Biochemist: The target is CTP pyrophosphohydrolase from unclassified Lachnospiraceae: MESWDFNESNAMEQWDIFDKNRKKLNYTKPRKSNLEEGEYHLVVRIWIVDDKGNILLSKRNPSKRGGGLWECTGGSVLSGETTEQAVVREVKEELGIELDIAQGNVVMSERRDGHHDFYDIWLFRKNIRLDEIVFDKNEVIDVKWVTIEQYKKMFDNNEVMPTLGFFIEIYEKFISSIS

The starting nanobody, numbered sequentially along its chain: QVQLQESGGGLVQAGGSLRLSCAASGGTRSIIYMAWFRQAPGKAREFAAGINTIFGSTDYEDSVKGRFTISRDNAKNTMYLQMNSLKPEDTAVYYCAAGGVFIYDQRDKPEKYDYWGKGTQVTVSS

In silico complex, binder last:
């Protein structure tokens, strides 16, 4: 009993809270707290594309909302870390991959009032062999590289998280224009 | 390489309406965000309204919210600003701006936009 109680109190993740202008407020709230009007936390979404333009996807654990669908890594920024640190942490936790922050950029950062967050879309260029990936089975059950044409077909067939269709336009603006 | 061309400015009486257009040409596939800035005589260039070309989300400066409506025709690569219930303090040169990267909390900073039009004058008489 003591170890369970101790682990629960130590594992309670906190969010730094921000105002509508992305200025950090002087308090935190526990992960998944209801946020008030004017309160925001930070969320990252991480897309990885290789030198050939293929997109790395991961399959959500069936136990999660939207389970069994394909997506890319995402998550909340925790109290005390930057969005850069959160990006590296989330990919390491979910895929076992060490990202070099210099290989990526934020391509879009938007305030989502209905989600109470600032949503940072990161795009990385990195070649990763699938045998290097050690995914966290609590989060991810499979990984694969797909072409943009395969991604479009998967999205049309409802195999991708429906909220991630926007990446088709990001890909065209940042990847297709480089060929 | 992106070129922006504003039109639709003019003289209007207070309470009237105008519709501005901004036609984009050139390498327009690189544009993530488009905005209208305005500059009144003797003042700095100020953000008025913006539109995310991917999410379609819009944002407005408080003084124009509810009176101005920004929209975009993707097929024509044209952004519009419908300005209703115009006031004399809306008198300004209106500039179309576009950026290839969008950071929400920097949307009101002119130096963060890569492309600019020449501006169109809007004059609201009392």
């Amino acid at each position: 009993m003591e170890s369970w109680d101790f682990n629960e109190s130590n594992a309670m993740e906190q969010w730094d809270i921000f105002d509508k202008n992305r200025k950090k407020l002087n308090y935190t709230k526990p992960r998944k707290s209801n946020l008030e009007e004017g309160e925001y936390h930070l969320v990252v979404r991480i897309w990885i594309v290789d030198d050939k333009g293929n997109i790395l996807l991961s399959k959500r654990n069936p136990s999660k909302r939207g389970g069994g669908l394909w997506e890319c890594t995402g998550g909340s920024v925790l109290s005390g870390e930057t969005t850069e640190q959160a990006v590296v942490r989330e990919v390491k936790e979910e895929l076992g991959i060490e990202l070099d922050i210099a290989q990526g950029n934020v391509v879009m950062s938007e305030r989502r009032d209905g989600h109470h967050d600032f949503y940072d879309i990161w795009l990385f260029r990195k070649n990763i062999r699938l045998d290097e990936i050690v995914f966290d089975k609590n989060e991810v059950i499979d990984v694969k590289w797909v072409t943009i044409e395969q991604y479009k077909k998967m999205f049309d067939n409802n195999e991708v998280m429906p909220t991630l269709g926007f990446f088709i336009e990001i890909y065209e603006k940042f990847i297709s224009s480089i060929s | 390489q992106v070129q922006l061309q504003e039109s639709g400015g003019g003289l209007v009486q207070a309470g009237g309406s105008l519709r501005l257009s901004c036609a984009a040409s050139g390498g327009t596939r690189s544009i993530i965000y488009m905005a209208w800035f305005r500059q009144a005589p003797g003042k700095a260039r100020e953000f008025a309204a913006g539109i995310n070309t991917i999410f379609g989300s819009t944002d407005y400066e408080d003084s124009v919210k509810g009176r101005f409506t920004i929209s975009r025709d993707n097929a024509k690569n044209t952004m519009y600003l419908q300005m209703n219930s115009l006031k004399p303090e809306d008198t300004a040169v209106y500039y179309c701006a576009a950026g290839g990267v969008f950071i929400y909390d920097q949307r009101d900073k002119p130096e963060k936009y890569d492309y600019w039009g020449k501006g169109t004058q809007v004059t609201v008489s009392s």

Structural biologist: Every structure and outcome here is computed, and none is measured.

Biochemist: What does the first trial, I54F/D105Q, do to the nanobody?

Structural biologist: Ile54 in CDR2 nestles among the target's Met108, Glu169, Ile170 and Lys173, while Asp105 in CDR3 rests against its Arg22. The pair is predicted to be severely damaging. No reliable binding mode emerges; crowding by the ring or loss of the acid could be responsible.

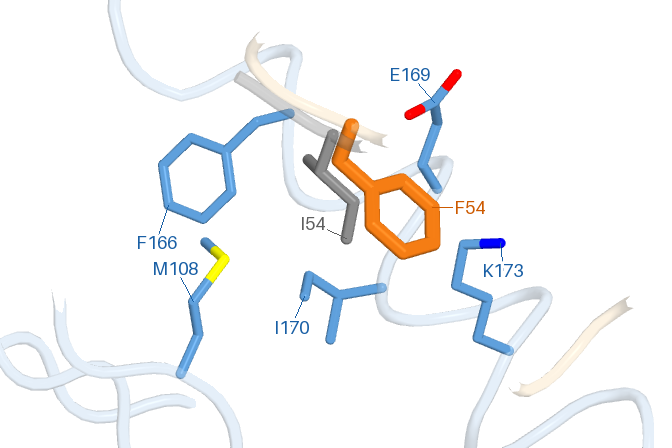
I54F laid onto the starting pose near Met108, Glu169, Ile170 and Lys173, with the old side chain gray, the new orange and target residues blue. The close-ups each come from a single predicted structure, whose polar contacts are dashed; some don't hold up in repeat predictions, and the text doesn't count them.

Biochemist: And Y104H, in CDR3?

Structural biologist: Tyr104 pairs backbones with target Ser109, lies against Glu110, Arg111 and Phe118, and hydrogen-bonds to Arg111. The variant scores below the reference, still our starting design. Histidine keeps only the backbone bond and some Arg111 packing, so its smaller, polar ring probably covers this patch poorly.

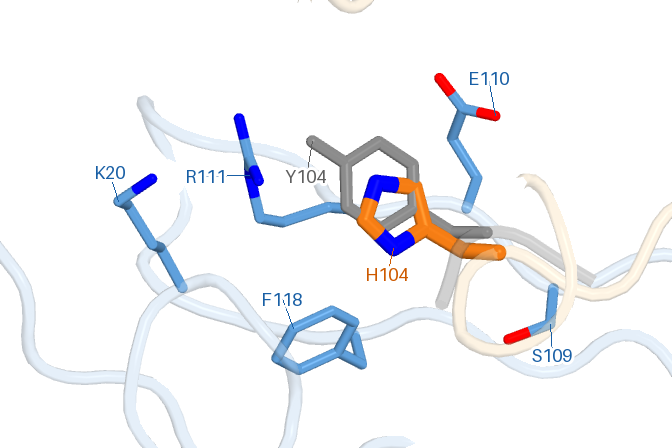
Y104H with target Ser109, Glu110, Arg111 and Phe118.

Biochemist: What about I103V next door?

Structural biologist: Ile103 touches target Val106 and Ser109. The swap is predicted to be neutral, and the reference stays. Valine reaches only Ser109, suggesting the Val106 contact adds little.

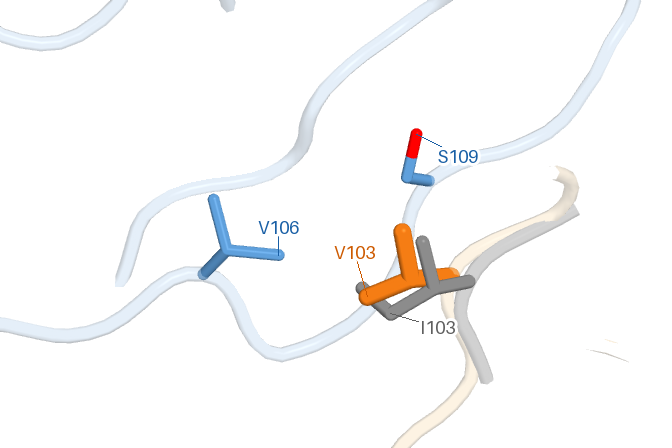
I103V with target Val106 and Ser109.

Biochemist: How does D105F fare?

Structural biologist: It puts a ring where the aspartate meets target Arg22. Predicted affinity falls steeply. The model cannot place the nanobody with confidence, perhaps because a bulky hydrophobe suits that positive neighbor less than a small acid does.

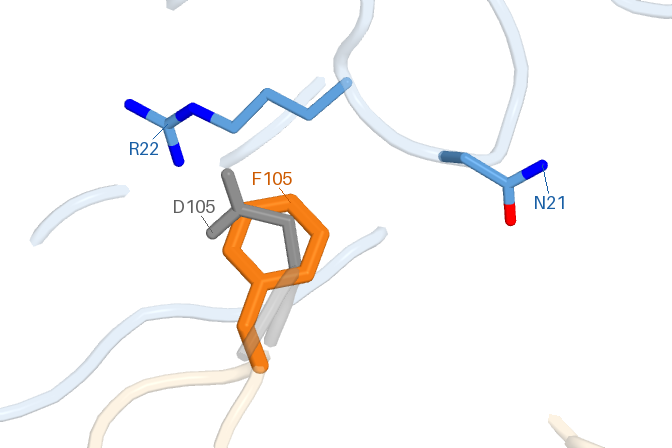
D105F with target Asn21 and Arg22.

Biochemist: Next is T53E/G100E.

Structural biologist: Thr53 in CDR2 grazes target Glu169 and Lys173, and Gly100 in CDR3 brushes Phe174. The pair is computed to be favorable and becomes the reference. The glutamates only skim Glu169 and Phe174 respectively, so contacts don't explain the gain, and neither swap can take sole credit.

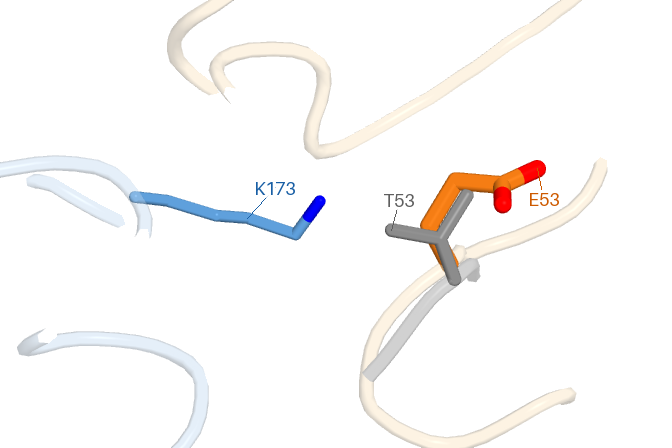
T53E with target Lys173.

Biochemist: What happens with F102E/Y104F?

Structural biologist: Phe102 in CDR3 pairs backbones with target Val107 and Ser109 and leans on Met108, Ser109 and Glu110. Tyr104 still bonds to Ser109 and Arg111. This variant scores far below the reference. Its placement is uncertain. An acid near target Glu110 could be repelled, though the swaps aren't separated here.

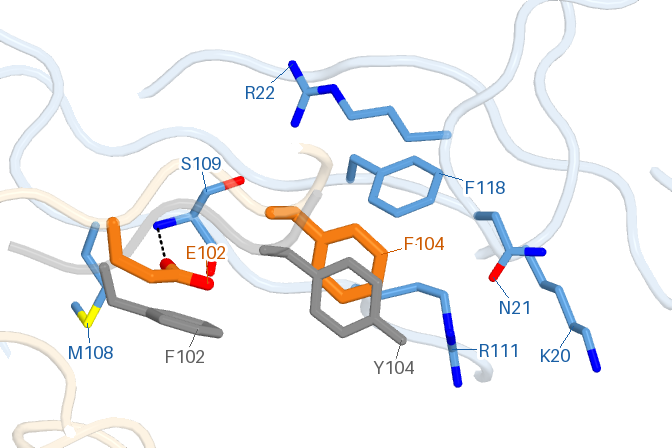
F102E/Y104F with target Met108, Ser109, Arg111 and Phe118.

Biochemist: And I31F/Y104F?

Structural biologist: Ile31 in CDR1 makes a backbone hydrogen bond to target Lys173, and Tyr104 sits as before. The combination is predicted to be advantageous, and both swaps enter the reference. Phe31 keeps that bond. Phe104 holds target Ser109, Arg111 and Phe118 but loses the Arg111 hydrogen bond and Glu110 contact. Either swap could supply the gain, but the hydroxyl looks dispensable, pointing to F102E as the previous trial's problem.

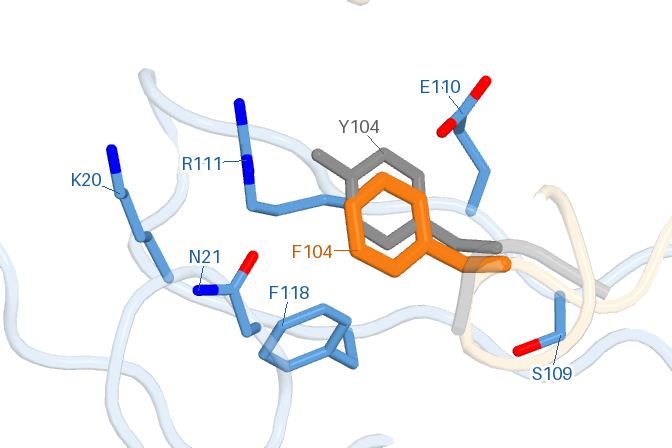
Y104F with target Ser109, Glu110, Arg111 and Phe118.

Biochemist: What does F104A do?

Structural biologist: It removes the ring lying against target Arg111 and Phe118. The result is computed to be unfavorable. Alanine keeps the Ser109 bond and touches Glu110 and Phe118, but misses Arg111, while the nanobody's Phe102 loses Glu110. A broad ring probably fills this site better.

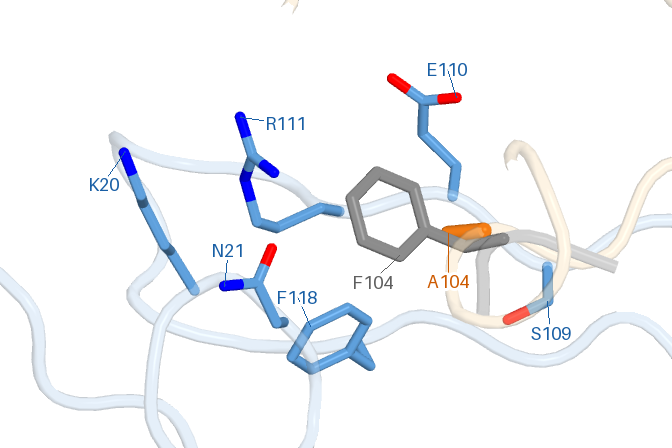
F104A with target Ser109, Glu110, Arg111 and Phe118.

Biochemist: How about I32T/R107E?

Structural biologist: Ile32 in CDR1 tucks against target Met108, Lys173 and Phe174, and the nanobody's Arg107 in CDR3 hydrogen-bonds to target Asn21. The pair is predicted to be highly deleterious. No trustworthy complex results. Adding polarity to a greasy patch or reversing the charge might each be costly.

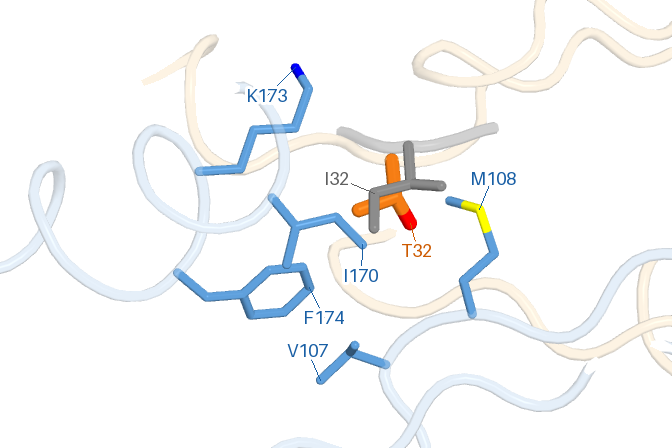
I32T with target Met108, Lys173 and Phe174.

Biochemist: What of F102T?

Structural biologist: Phe102 lies along the target strand from Val107 to Glu110. Predicted affinity drops sharply. Threonine merely grazes Met108 and Ser109, and both backbone bonds disappear. The nanobody's Phe104 gains Glu110 contact but loses its own Ser109 bond, so the ring at 102 seems to hold the loop against the strand.

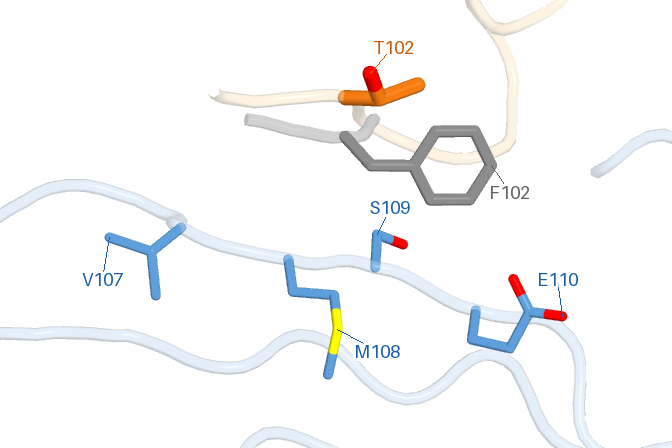
F102T with target Val107, Met108, Ser109 and Glu110.

Biochemist: And leucines, F102L/F104L?

Structural biologist: Both phenylalanines pair backbones with target Ser109, their rings near Met108 and Phe118 respectively. The double swap is computed to be strongly unfavorable. Leu102 hardly reaches the strand, and Leu104 touches Arg111 and Phe118 without the backbone bond. Hydrophobicity alone appears insufficient for at least one position.

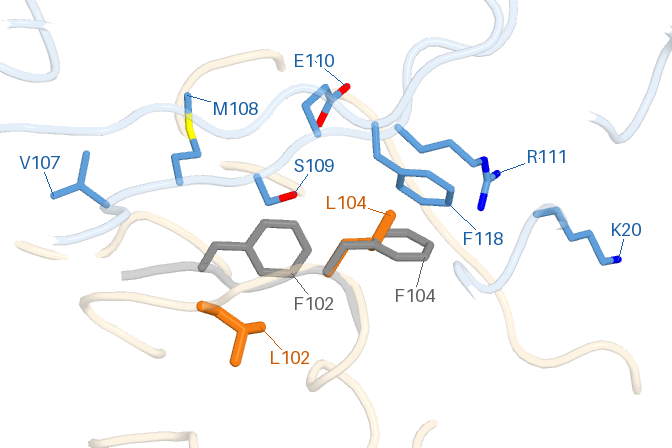
F102L/F104L with target Met108, Ser109, Arg111 and Phe118.

Biochemist: Then R29L/D105G?

Structural biologist: Arg29 in CDR1 now just brushes target Lys173, and Asp105 meets Arg22. The variant scores well below the reference. Leu29 has no lasting contact, although neighboring Ser30 picks up Lys173, and Gly105 only skims Asn21 and Arg22. Every variant lacking Asp105 has fared badly, which implicates that loss without excluding R29L.

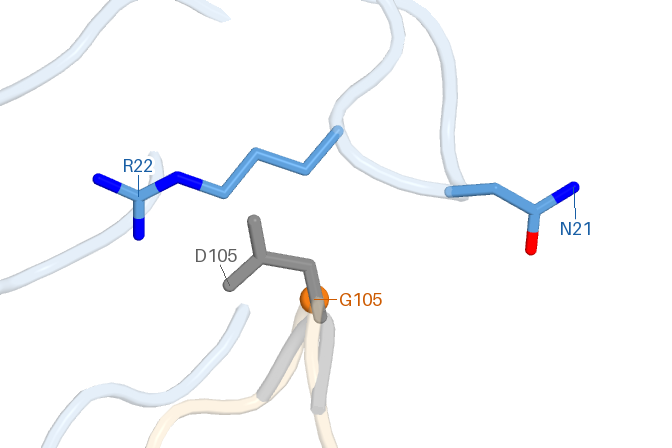
D105G with target Asn21 and Arg22.

Biochemist: What comes of F55Y/F102T?

Structural biologist: Phe55 in CDR2 sits among target Met108, Glu110, Tyr119 and Phe166, and Phe102 lines the strand. Together the swaps are predicted to be very damaging. Tyr55 trades Glu110 for Arg112, the backbone bonds from 102 and 104 vanish, and the nanobody's Ile32 and Val101 lose Met108 and Val107. F102T alone carries a large penalty, so tyrosine's effect is unclear.

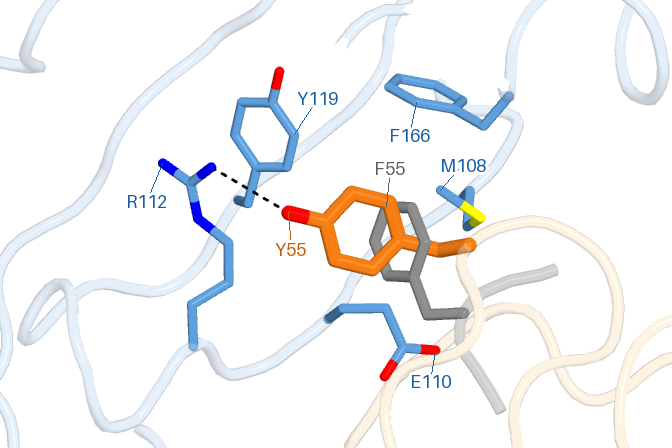
F55Y with target Met108, Glu110, Arg112, Tyr119 and Phe166.

Biochemist: And F55M/F102W?

Structural biologist: These replace the same two rings, both touching target Met108 and Glu110. Predicted affinity falls. Yet Met55 keeps the same partners, and Trp102 retains the backbone pairing while adding hydrogen bonds to Glu110 and the Ser109 backbone. Contacts don't explain the decline, though the surviving pairing fits a preference for an aromatic at 102.

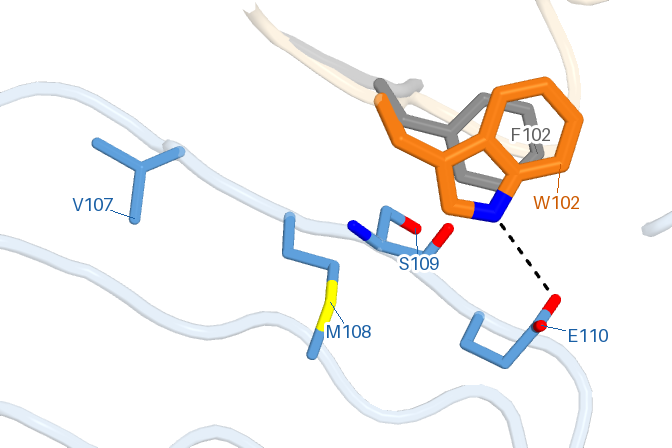
F102W with target Val107, Met108, Ser109 and Glu110.

Biochemist: How does F31L/F104M compare?

Structural biologist: Phe31 bonds through its backbone to target Lys173, and Phe104 engages Ser109, Arg111 and Phe118. The pair is predicted to be markedly deleterious. Leu31 keeps its bond, but Met104 loses Ser109, and the nanobody's Phe102 lets go of Val107 and Glu110. A flexible chain at 104 may seat the loop poorly, though F31L could contribute.

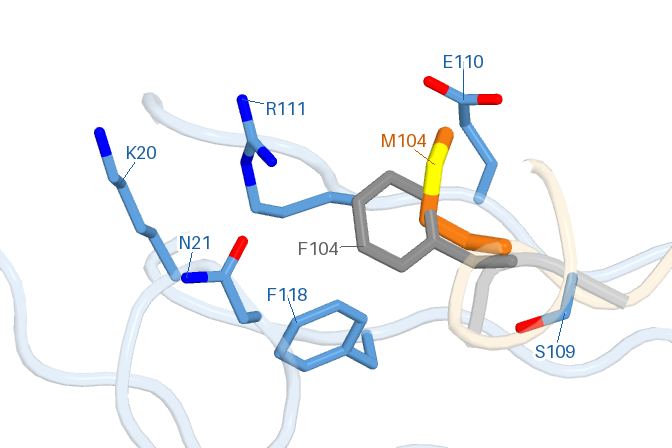
F104M with target Ser109, Glu110, Arg111 and Phe118.

Biochemist: What about V101G?

Structural biologist: Val101 in CDR3 contacts target Val107 and Phe174. The swap is computed to be unfavorable. Glycine scarcely reaches Val107, probably sacrificing hydrophobic burial and loosening the loop.

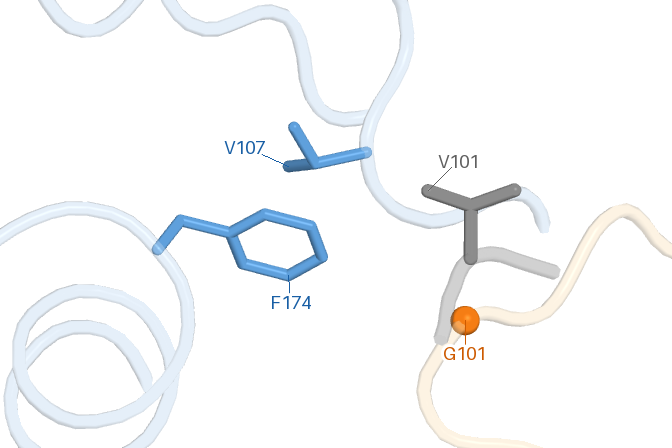
V101G with target Val107 and Phe174.

Biochemist: And S57G?

Structural biologist: Ser57 in CDR2 hydrogen-bonds to target Glu110. The variant scores below the reference. Glycine loses the bond, suggesting that the hydroxyl is a useful donor to this acid.

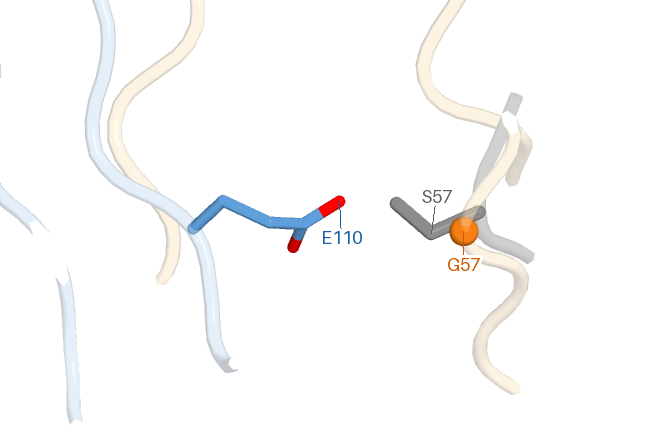
S57G with target Glu110.

Biochemist: What does D59H do?

Structural biologist: Asp59 in CDR2 forms a salt bridge with target Arg111. Predicted affinity rises, making this the reference. Histidine gives up the bridge and hydrogen-bonds to Glu110. Replacing an acid near that glutamate with a donor plausibly outweighs the loss.

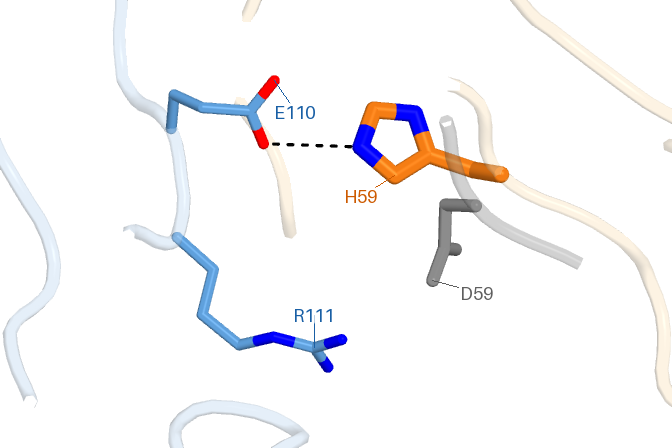
D59H with target Glu110 and Arg111.

Biochemist: Which design is best overall?

Structural biologist: I31F/T53E/D59H/G100E/Y104F scores far above the start, with a confidently predicted interface. Its sequence is: QVQLQESGGGLVQAGGSLRLSCAASGGTRSFIYMAWFRQAPGKAREFAAGINEIFGSTHYEDSVKGRFTISRDNAKNTMYLQMNSLKPEDTAVYYCAAGEVFIFDQRDKPEKYDYWGKGTQVTVSS

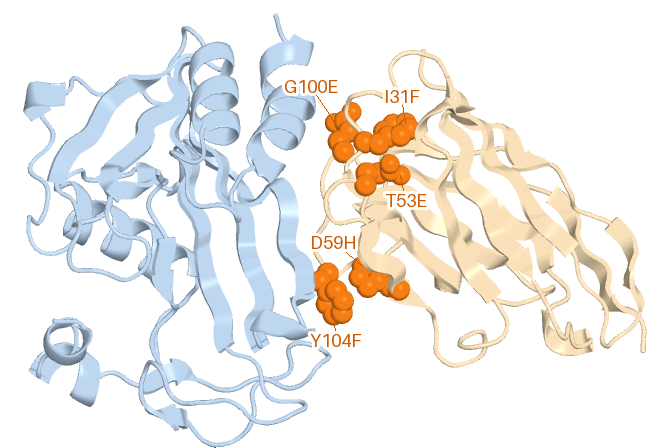
The final complex, target pale blue and nanobody pale orange, with side chains that differ from the start as orange spheres.

Biochemist: So what does this target want from a binder?

Structural biologist: The predictions favor a CDR3 paired backbone to backbone with target Val107 and Ser109, supported by phenylalanines at 102 and 104. They also favor valine at 101 and aspartate at 105, facing target Arg22, while 103 accepts isoleucine or valine.

The best design sets hydrophobic Ile32, Ile54 and Phe55 around target Met108 and the nearby helix, though none is varied alone. Its CDR1 backbone bonds to target Lys173, and Asn52, Ser57 and His59 offer hydrogen bonds to target Glu110.

The predictions argue against nonaromatic residues at 102, smaller or flexible ones at 104, glycine at 57 or 101, and replacing Asp105.